Engineer: A phenylalanine on the first helix marks this site on our target, competence/damage-inducible protein CinA.

The target is: MTHFCETLANAVLKVCRERNLLLTTVESCTGGLIAANLTSIAGSSDVFDCGFIVYSNESKTNLVGVSPELIKTYKSVSKEVAIAMAEGGLKYSRASISVAVTGIAGPGGAYLDQPVGLVHCATAYKKHATMHQEMRFGNSDRNVIRHMTVENALNLILKYFE

The starting nanobody is: QVQLQESGGGLVQPGGSLRLSCAASGDTFSRYNMGWYRQAPGHQRELVAVKILPSFSEYTESVKGRFTISRDNARKMVYLQMNSLKPEDTAVYYCNAGPKFVIRGIGENYEYWGQGTQVTVSS

Co-folded model of the target and the binder:
Amino acid sequence: MTHFCETLANAVLKVCRERNLLLTTVESCTGGLIAANLTSIAGSSDVFDCGFIVYSNESKTNLVGVSPELIKTYKSVSKEVAIAMAEGGLKYSRASISVAVTGIAGPGGAYLDQPVGLVHCATAYKKHATMHQEMRFGNSDRNVIRHMTVENALNLILKYFE
Amino acid sequence: QVQLQESGGGLVQPGGSLRLSCAASGDTFSRYNMGWYRQAPGHQRELVAVKILPSFSEYTESVKGRFTISRDNARKMVYLQMNSLKPEDTAVYYCNAGPKFVIRGIGENYEYWGQGTQVTVSS
């Protein structure tokens, strides 16, 4: 699985470079792993603008403009917040594409209908519709959930170029 | 679940060519990244080629410039064109379908494999 993240990251960087697109990440549960996978590839600075790590609800508001009312209504691990994070990433960076993830990597943090392994991913691309994917990985190891989230996030970006 | 069936393997002389085919059935083909792996006796199975986008394929270094992966979504087929074959390419070749999104559960059955087709390059 680690080798496949590198392949996906290479694909993302190549397609963005060919189109002169800048990319930004907005990460909660992954803690910067999407950015780390992208930047581990030499030459990534041609494409990668910045990464936001918005681990607290307050940082989601302060850094990428997610409405506190949205977080109150839908909670931080939701489709609505993931979309707002991605669109905020575009607004507060130079990027033309952003990807955002918010989720429950465990072992704690589950709540009623929000189990460990629930992750929402969104990607926003200027002049294109924002896309969203819900993942339900199950009660798995924290590091496994985080790495699978990176793979799905990279695949979601690639969906714009299929 | 998807079922995969390879064909096109065989015996060939060094420098020769083969085209492997993989037929997919049983699930929505567009949900998968399609690839080819190979396993020689006493070695681990290794990636040969994977098709990520219509415009992007990745290859292991030893086959770059000699092998070409292609994908026909309408026919649910994946091909591996193997040119300039070398004895080192001798292996069982497996078609692989990995879901683009693992959206429920994490387990051993999120990738699917064919039964394999033998390629033998004899000097």

Numbering is sequential along each chain, not by an antibody scheme. How should I read the outcomes?

Analyst: Every structure and verdict reflects a computed picture of the interface, and none is a laboratory measurement.

Engineer: Start with F101S. The binder's Phe101, in CDR3, rests against the target's Asn152, Asn155 and Leu156.

Analyst: Predicted affinity is far lower, and the mutant has no reliable placement. Serine is probably too small and polar to cover that stretch of helix.

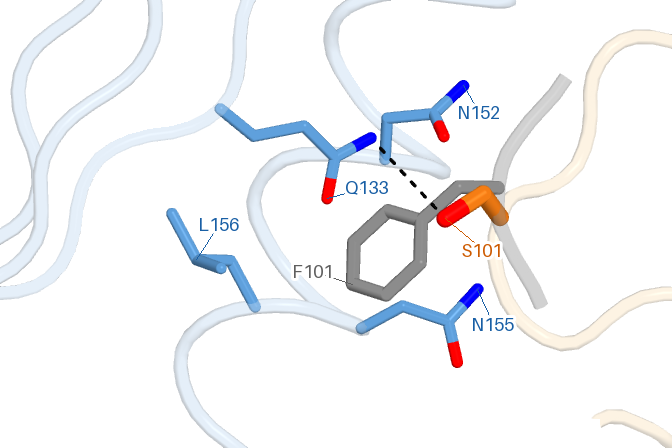
F101S beside target Asn152, Asn155 and Leu156, with the old side chain gray, the new orange and target residues blue. Only one of the repeated predictions is pictured each time, with dashes for its possible hydrogen bonds; only those that persist from model to model count as bonds in the text.

Engineer: What about F101H, which offers the same patch a different ring?

Analyst: It ranks far worse, with an uncertain binding mode. A ring alone seems insufficient, perhaps because histidine is too polar.

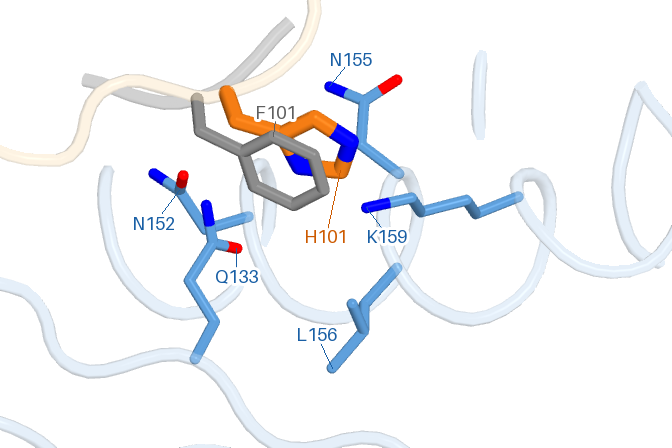
F101H near target Asn152, Asn155 and Leu156.

Engineer: Consider K100D+I103F in CDR3. Lys100 salt-bridges to target Glu162 and has a backbone hydrogen bond to Asn155. Ile103 touches target Gln133 and pairs backbones with Arg136.

Analyst: The calculation strongly disfavors it and yields no dependable complex. Aspartate would plausibly repel Glu162, though the bulkier phenylalanine may share the blame.

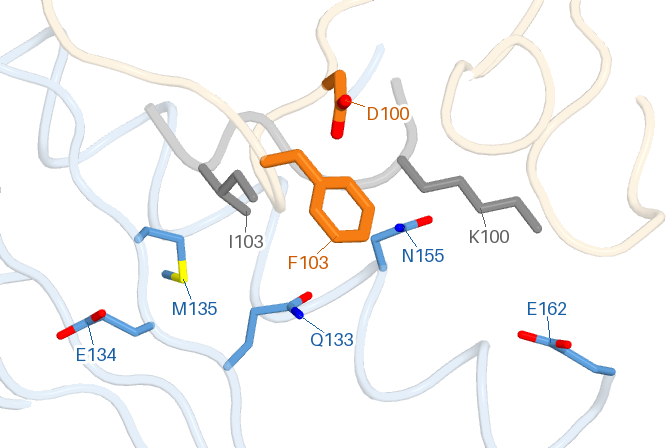
K100D+I103F with target Gln133, Asn155 and Glu162.

Engineer: And F56H+E111Q? Phe56 in CDR2 lies against target Asn10, Ala11 and Lys14, while Glu111 in CDR3 grazes target Met1.

Analyst: It is far inferior by the score, and its placement is unclear. Histidine may cover Ala11 and the carbon stem of Lys14 poorly, but the two mutations cannot be separated.

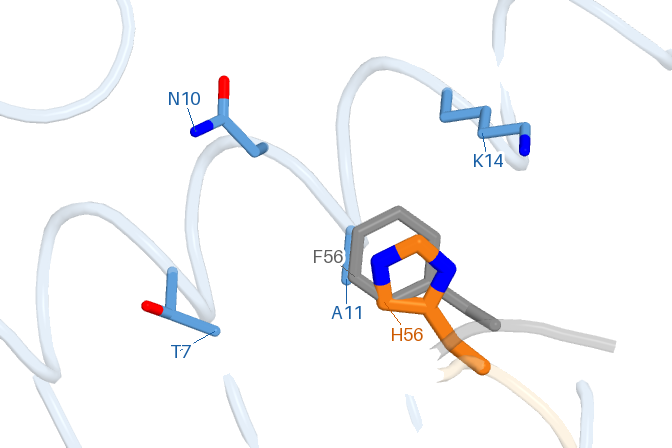
F56H overlaid on the parent's pose, by target Asn10, Ala11 and Lys14.

Engineer: P54Y replaces a CDR2 proline that contacts target Glu162.

Analyst: That is computed to be highly unfavorable, leaving no trustworthy contacts. The loop may need proline's rigidity, or lack room for tyrosine.

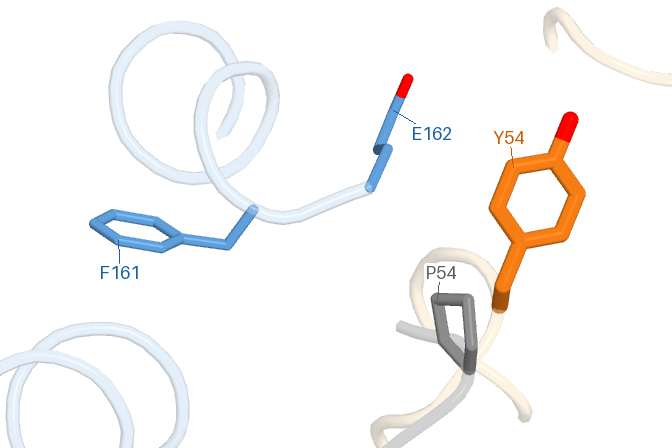
P54Y overlaid on the parent's pose, by target Phe161 and Glu162.

Engineer: How does F56R fare where the ring meets target Asn10, Ala11 and Lys14?

Analyst: It ranks far below the parent sequence, without a settled pose. Arginine likely sacrifices hydrophobic packing while bringing positive charge near Lys14.

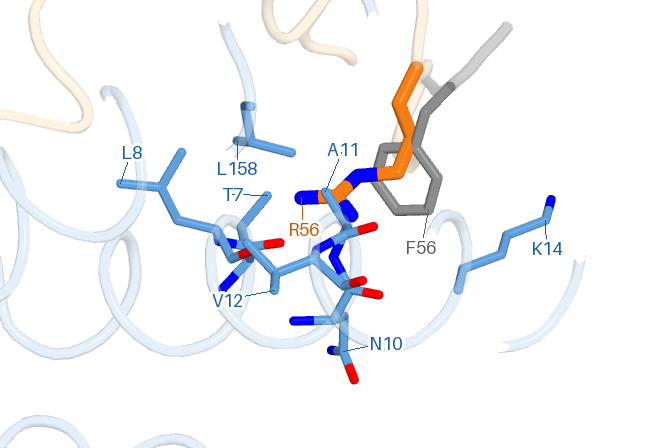
F56R overlaid on the parent's pose, by target Asn10, Ala11 and Lys14.

Engineer: N33G+F56G removes that same ring and the side chain of CDR1's Asn33, which touches target Phe4.

Analyst: Predicted affinity is much lower, and the interface is unresolved. Lost packing or looser loops could explain it, with either mutation responsible.

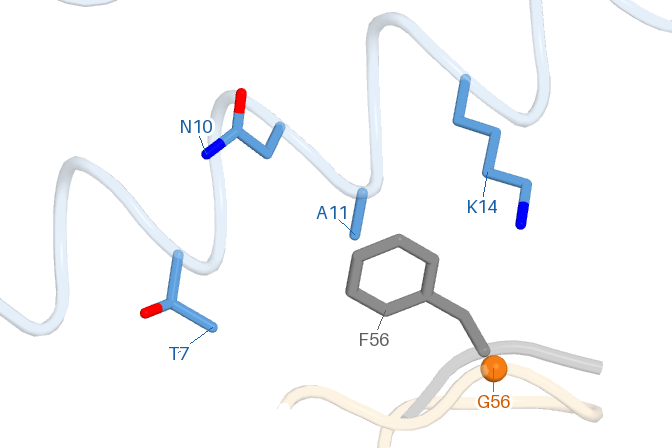
F56G overlaid on the parent's pose, by target Asn10, Ala11 and Lys14.

Engineer: What of L53Y? Leu53 in CDR2 nestles against target Leu158, Phe161 and Glu162.

Analyst: The mutant is heavily disfavored, with no convincing arrangement. Tyrosine's length and hydroxyl probably fit this largely nonpolar patch poorly.

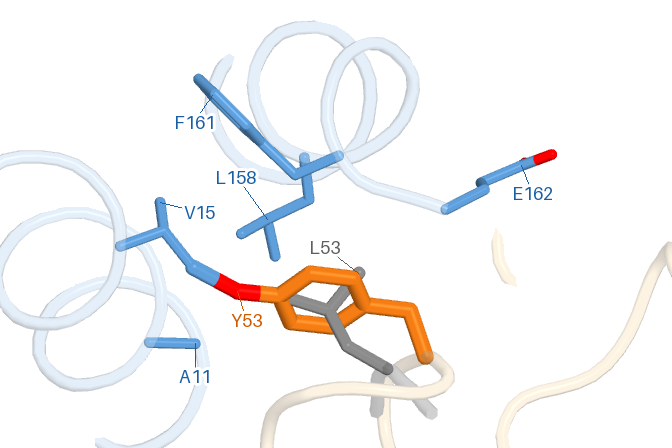
L53Y among target Leu158, Phe161 and Glu162.

Engineer: R104D reverses the charge of CDR3's Arg104, which sits near the target's likewise positive Arg136.

Analyst: It ranks far worse and cannot be placed reliably. Simple charge pairing suggests the opposite, so the contacts do not explain this.

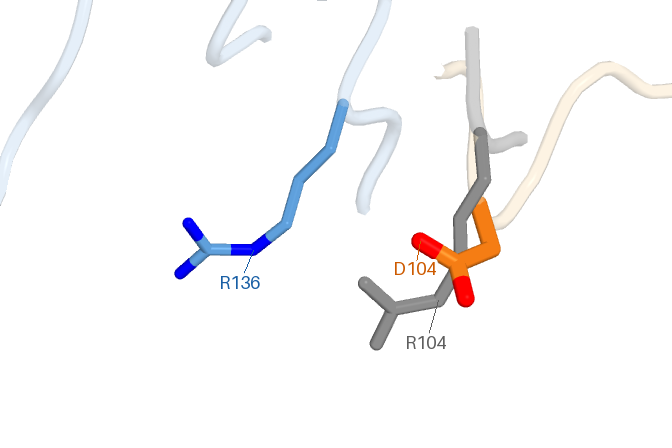
R104D beside target Arg136.

Engineer: Next door is G105N. The binder's Gly105 hydrogen-bonds to target Arg136, backbone to backbone.

Analyst: Predicted affinity is higher, and G105N enters the parent sequence. Asn105 only brushes target Arg136 and Phe137, which hardly accounts for the gain. Replacing glycine may restrain the loop.

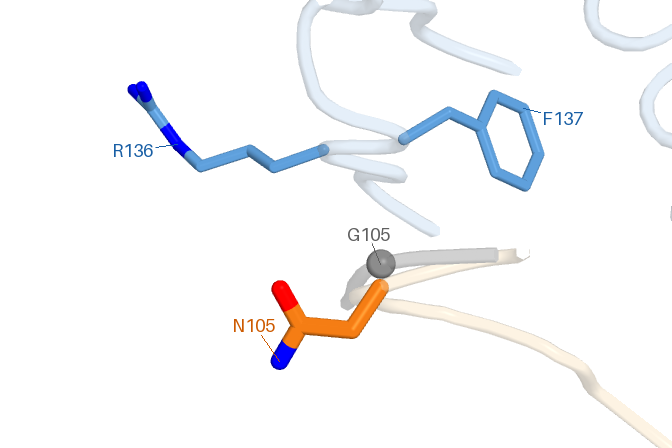
G105N beside target Arg136 and Phe137.

Engineer: In this parent sequence, the binder's Pro54 just grazes target Phe161. What does P54F do?

Analyst: It is far inferior by the score, with no clear binding mode. As with tyrosine, an aromatic ring seems a poor substitute for compact, rigid proline.

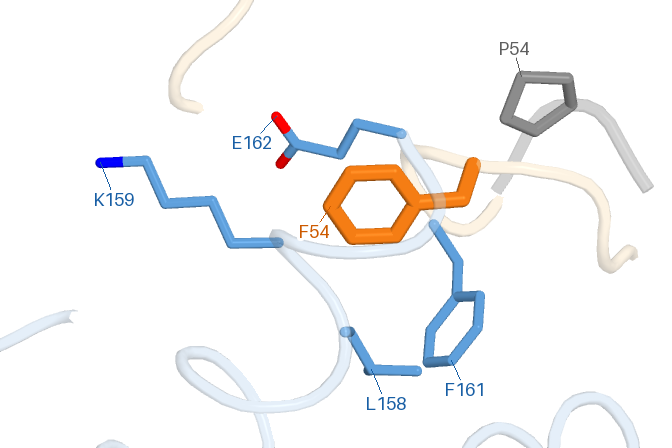
P54F overlaid on the parent's pose, by target Phe161 and Glu162.

Engineer: E58L changes the CDR2 glutamate lying against target Thr7.

Analyst: This is computed to be very unfavorable, and the pose is uncertain. Threonine's hydroxyl may prefer a hydrogen-bond acceptor, which leucine's side chain lacks.

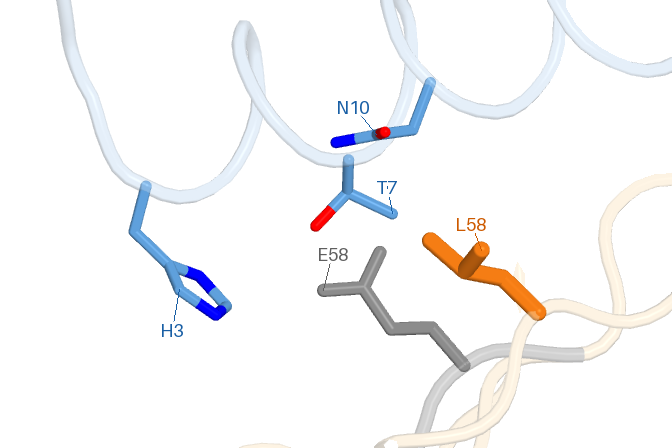
E58L near target His3, Thr7 and Asn10.

Engineer: Now F101L+R104G. Phe101 covers target Asn152, Asn155 and Leu156, and Arg104 presses against target Arg136.

Analyst: The mutant ranks better, and both mutations carry forward. Leu101 contacts target Gln133, Asn152 and Asn155, while Gly104 skims Arg136 and Phe137. Binder Asn33 gains a hydrogen bond to target Asn155, and binder Ile106 reaches target Ser140. Leucine may preserve nonpolar coverage while glycine relieves repulsion or permits a bend that aspartate cannot, but neither effect is isolated.

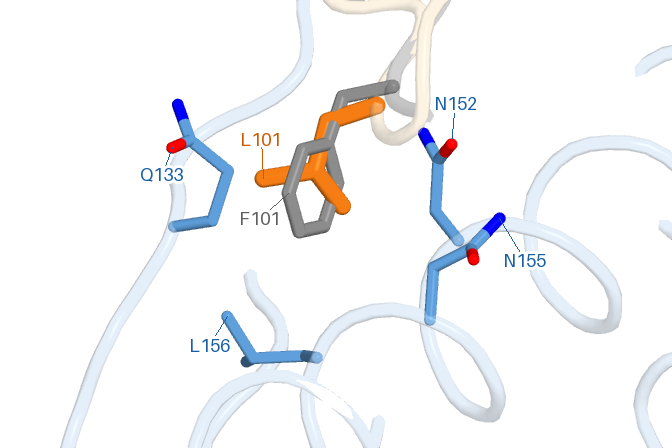
F101L among target Gln133, Asn152, Asn155 and Leu156.

Engineer: How about E58K+I106P? Glu58 touches target Thr7. Ile106, in CDR3, pairs backbones with target Phe137 and lies against it, Ser140, Val144, Ile145 and Met148.

Analyst: Predicted affinity is far lower, with no credible complex. Proline lacks an amide hydrogen and could disrupt the backbone pairing, though reversing the charge at 58 may also hurt.

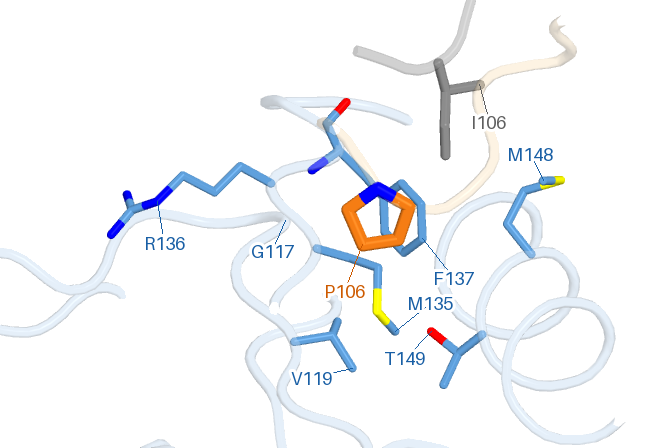
I106P overlaid on the parent's pose, by target Arg136, Phe137 and Met148.

Engineer: K100R keeps the charge of Lys100, which has its salt bridge to target Glu162 and backbone hydrogen bond to Asn155.

Analyst: The calculation disfavors it sharply and leaves the contacts unclear. Charge alone appears insufficient, and arginine's broader tip may not fit.

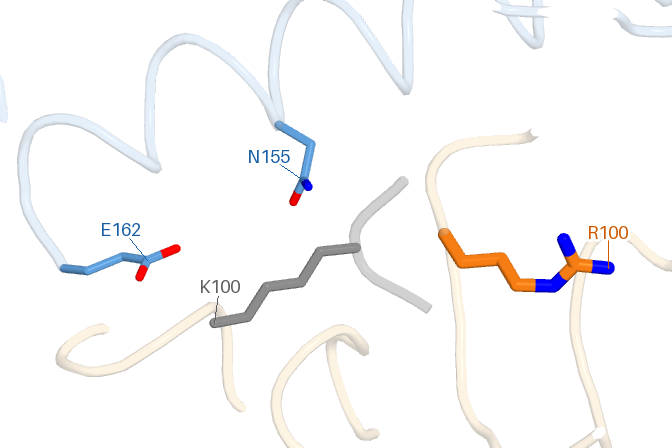
K100R beside target Asn155 and Glu162.

Engineer: G98R adds a long side chain at CDR3's Gly98, which has no consistent target contact.

Analyst: It is superior by the score and joins the parent sequence. Arg98 lies against target Phe4 and forms a salt bridge with Glu151. Binder Tyr110 gains contact with target Met148, while Ile106 loses target Ser140. Arginine likely suits this spot because it can cover a ring and reach an acid at once.

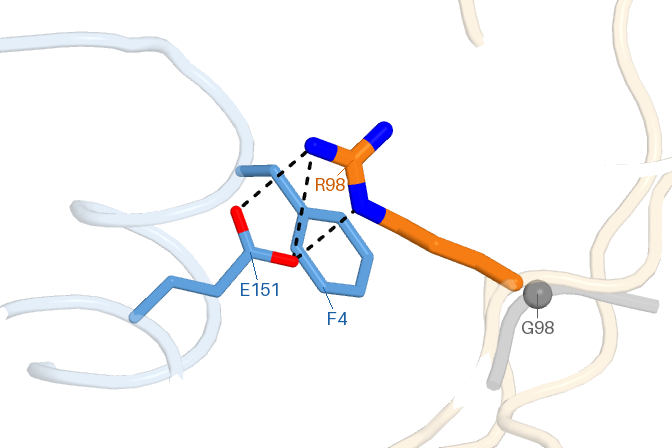
G98R with target Phe4 and Glu151.

Engineer: And N33H+I103T? Asn33 touches target Phe4 and hydrogen-bonds to Asn155. Ile103 meets target Gln133 and the backbone of Arg136.

Analyst: It ranks about the same, so the parent sequence stays. His33 and Thr103 keep those contacts, presumably because histidine also hydrogen-bonds and threonine branches like isoleucine.

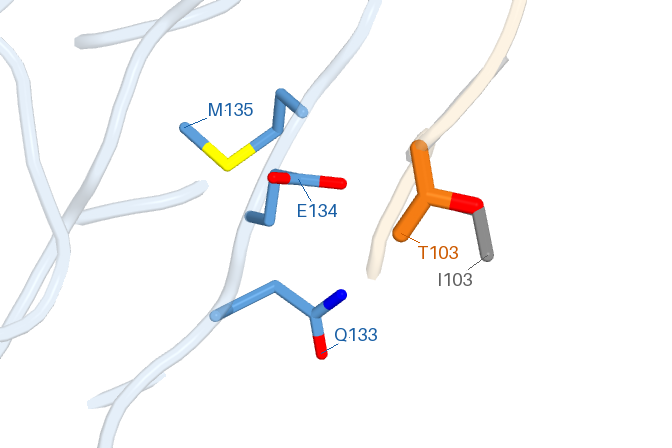
I103T beside target Gln133, Glu134 and Met135.

Engineer: Which design comes out best?

Analyst: G98R+F101L+R104G+G105N, which ranks far better than the start and has a confidently predicted interface.

Its sequence is: QVQLQESGGGLVQPGGSLRLSCAASGDTFSRYNMGWYRQAPGHQRELVAVKILPSFSEYTESVKGRFTISRDNARKMVYLQMNSLKPEDTAVYYCNARPKLVIGNIGENYEYWGQGTQVTVSS

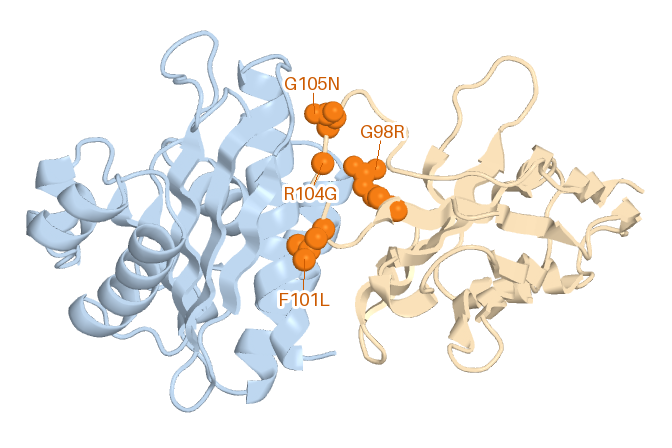
The final complex, with the target pale blue, the binder pale orange and side chains differing from the start as orange spheres.

Engineer: So what does this target want from a binder?

Analyst: The predictions favor hydrophobic CDR2 residues against the target's helices: Ile52 on Phe4, Thr7, Leu8 and Ala11, Leu53 on Val15, Leu158 and Phe161, and Phe56 over Ala11 and Lys14. In CDR3 they favor nonpolar Leu101 by target Gln133 and Asn152, with Val102 and Ile106 on Phe137 and Met148. The backbones of binder residues 103, 105 and 106 pair with target Arg136 and Phe137.

Around that packing, they favor matched polar partners: Arg98 for target Glu151 and Phe4, Lys100 for Glu162, Glu58 for Thr7, and a hydrogen-bonding residue at 33 for Asn155. Asn105 is preferred to glycine, and Gly104 is favored together with Leu101.

They argue against serine or histidine at 101, aromatics at 54, tyrosine at 53, arginine at 56 or 100, leucine at 58 and aspartate at 104. Proline at 106 is also suspect, although it appears only alongside another mutation.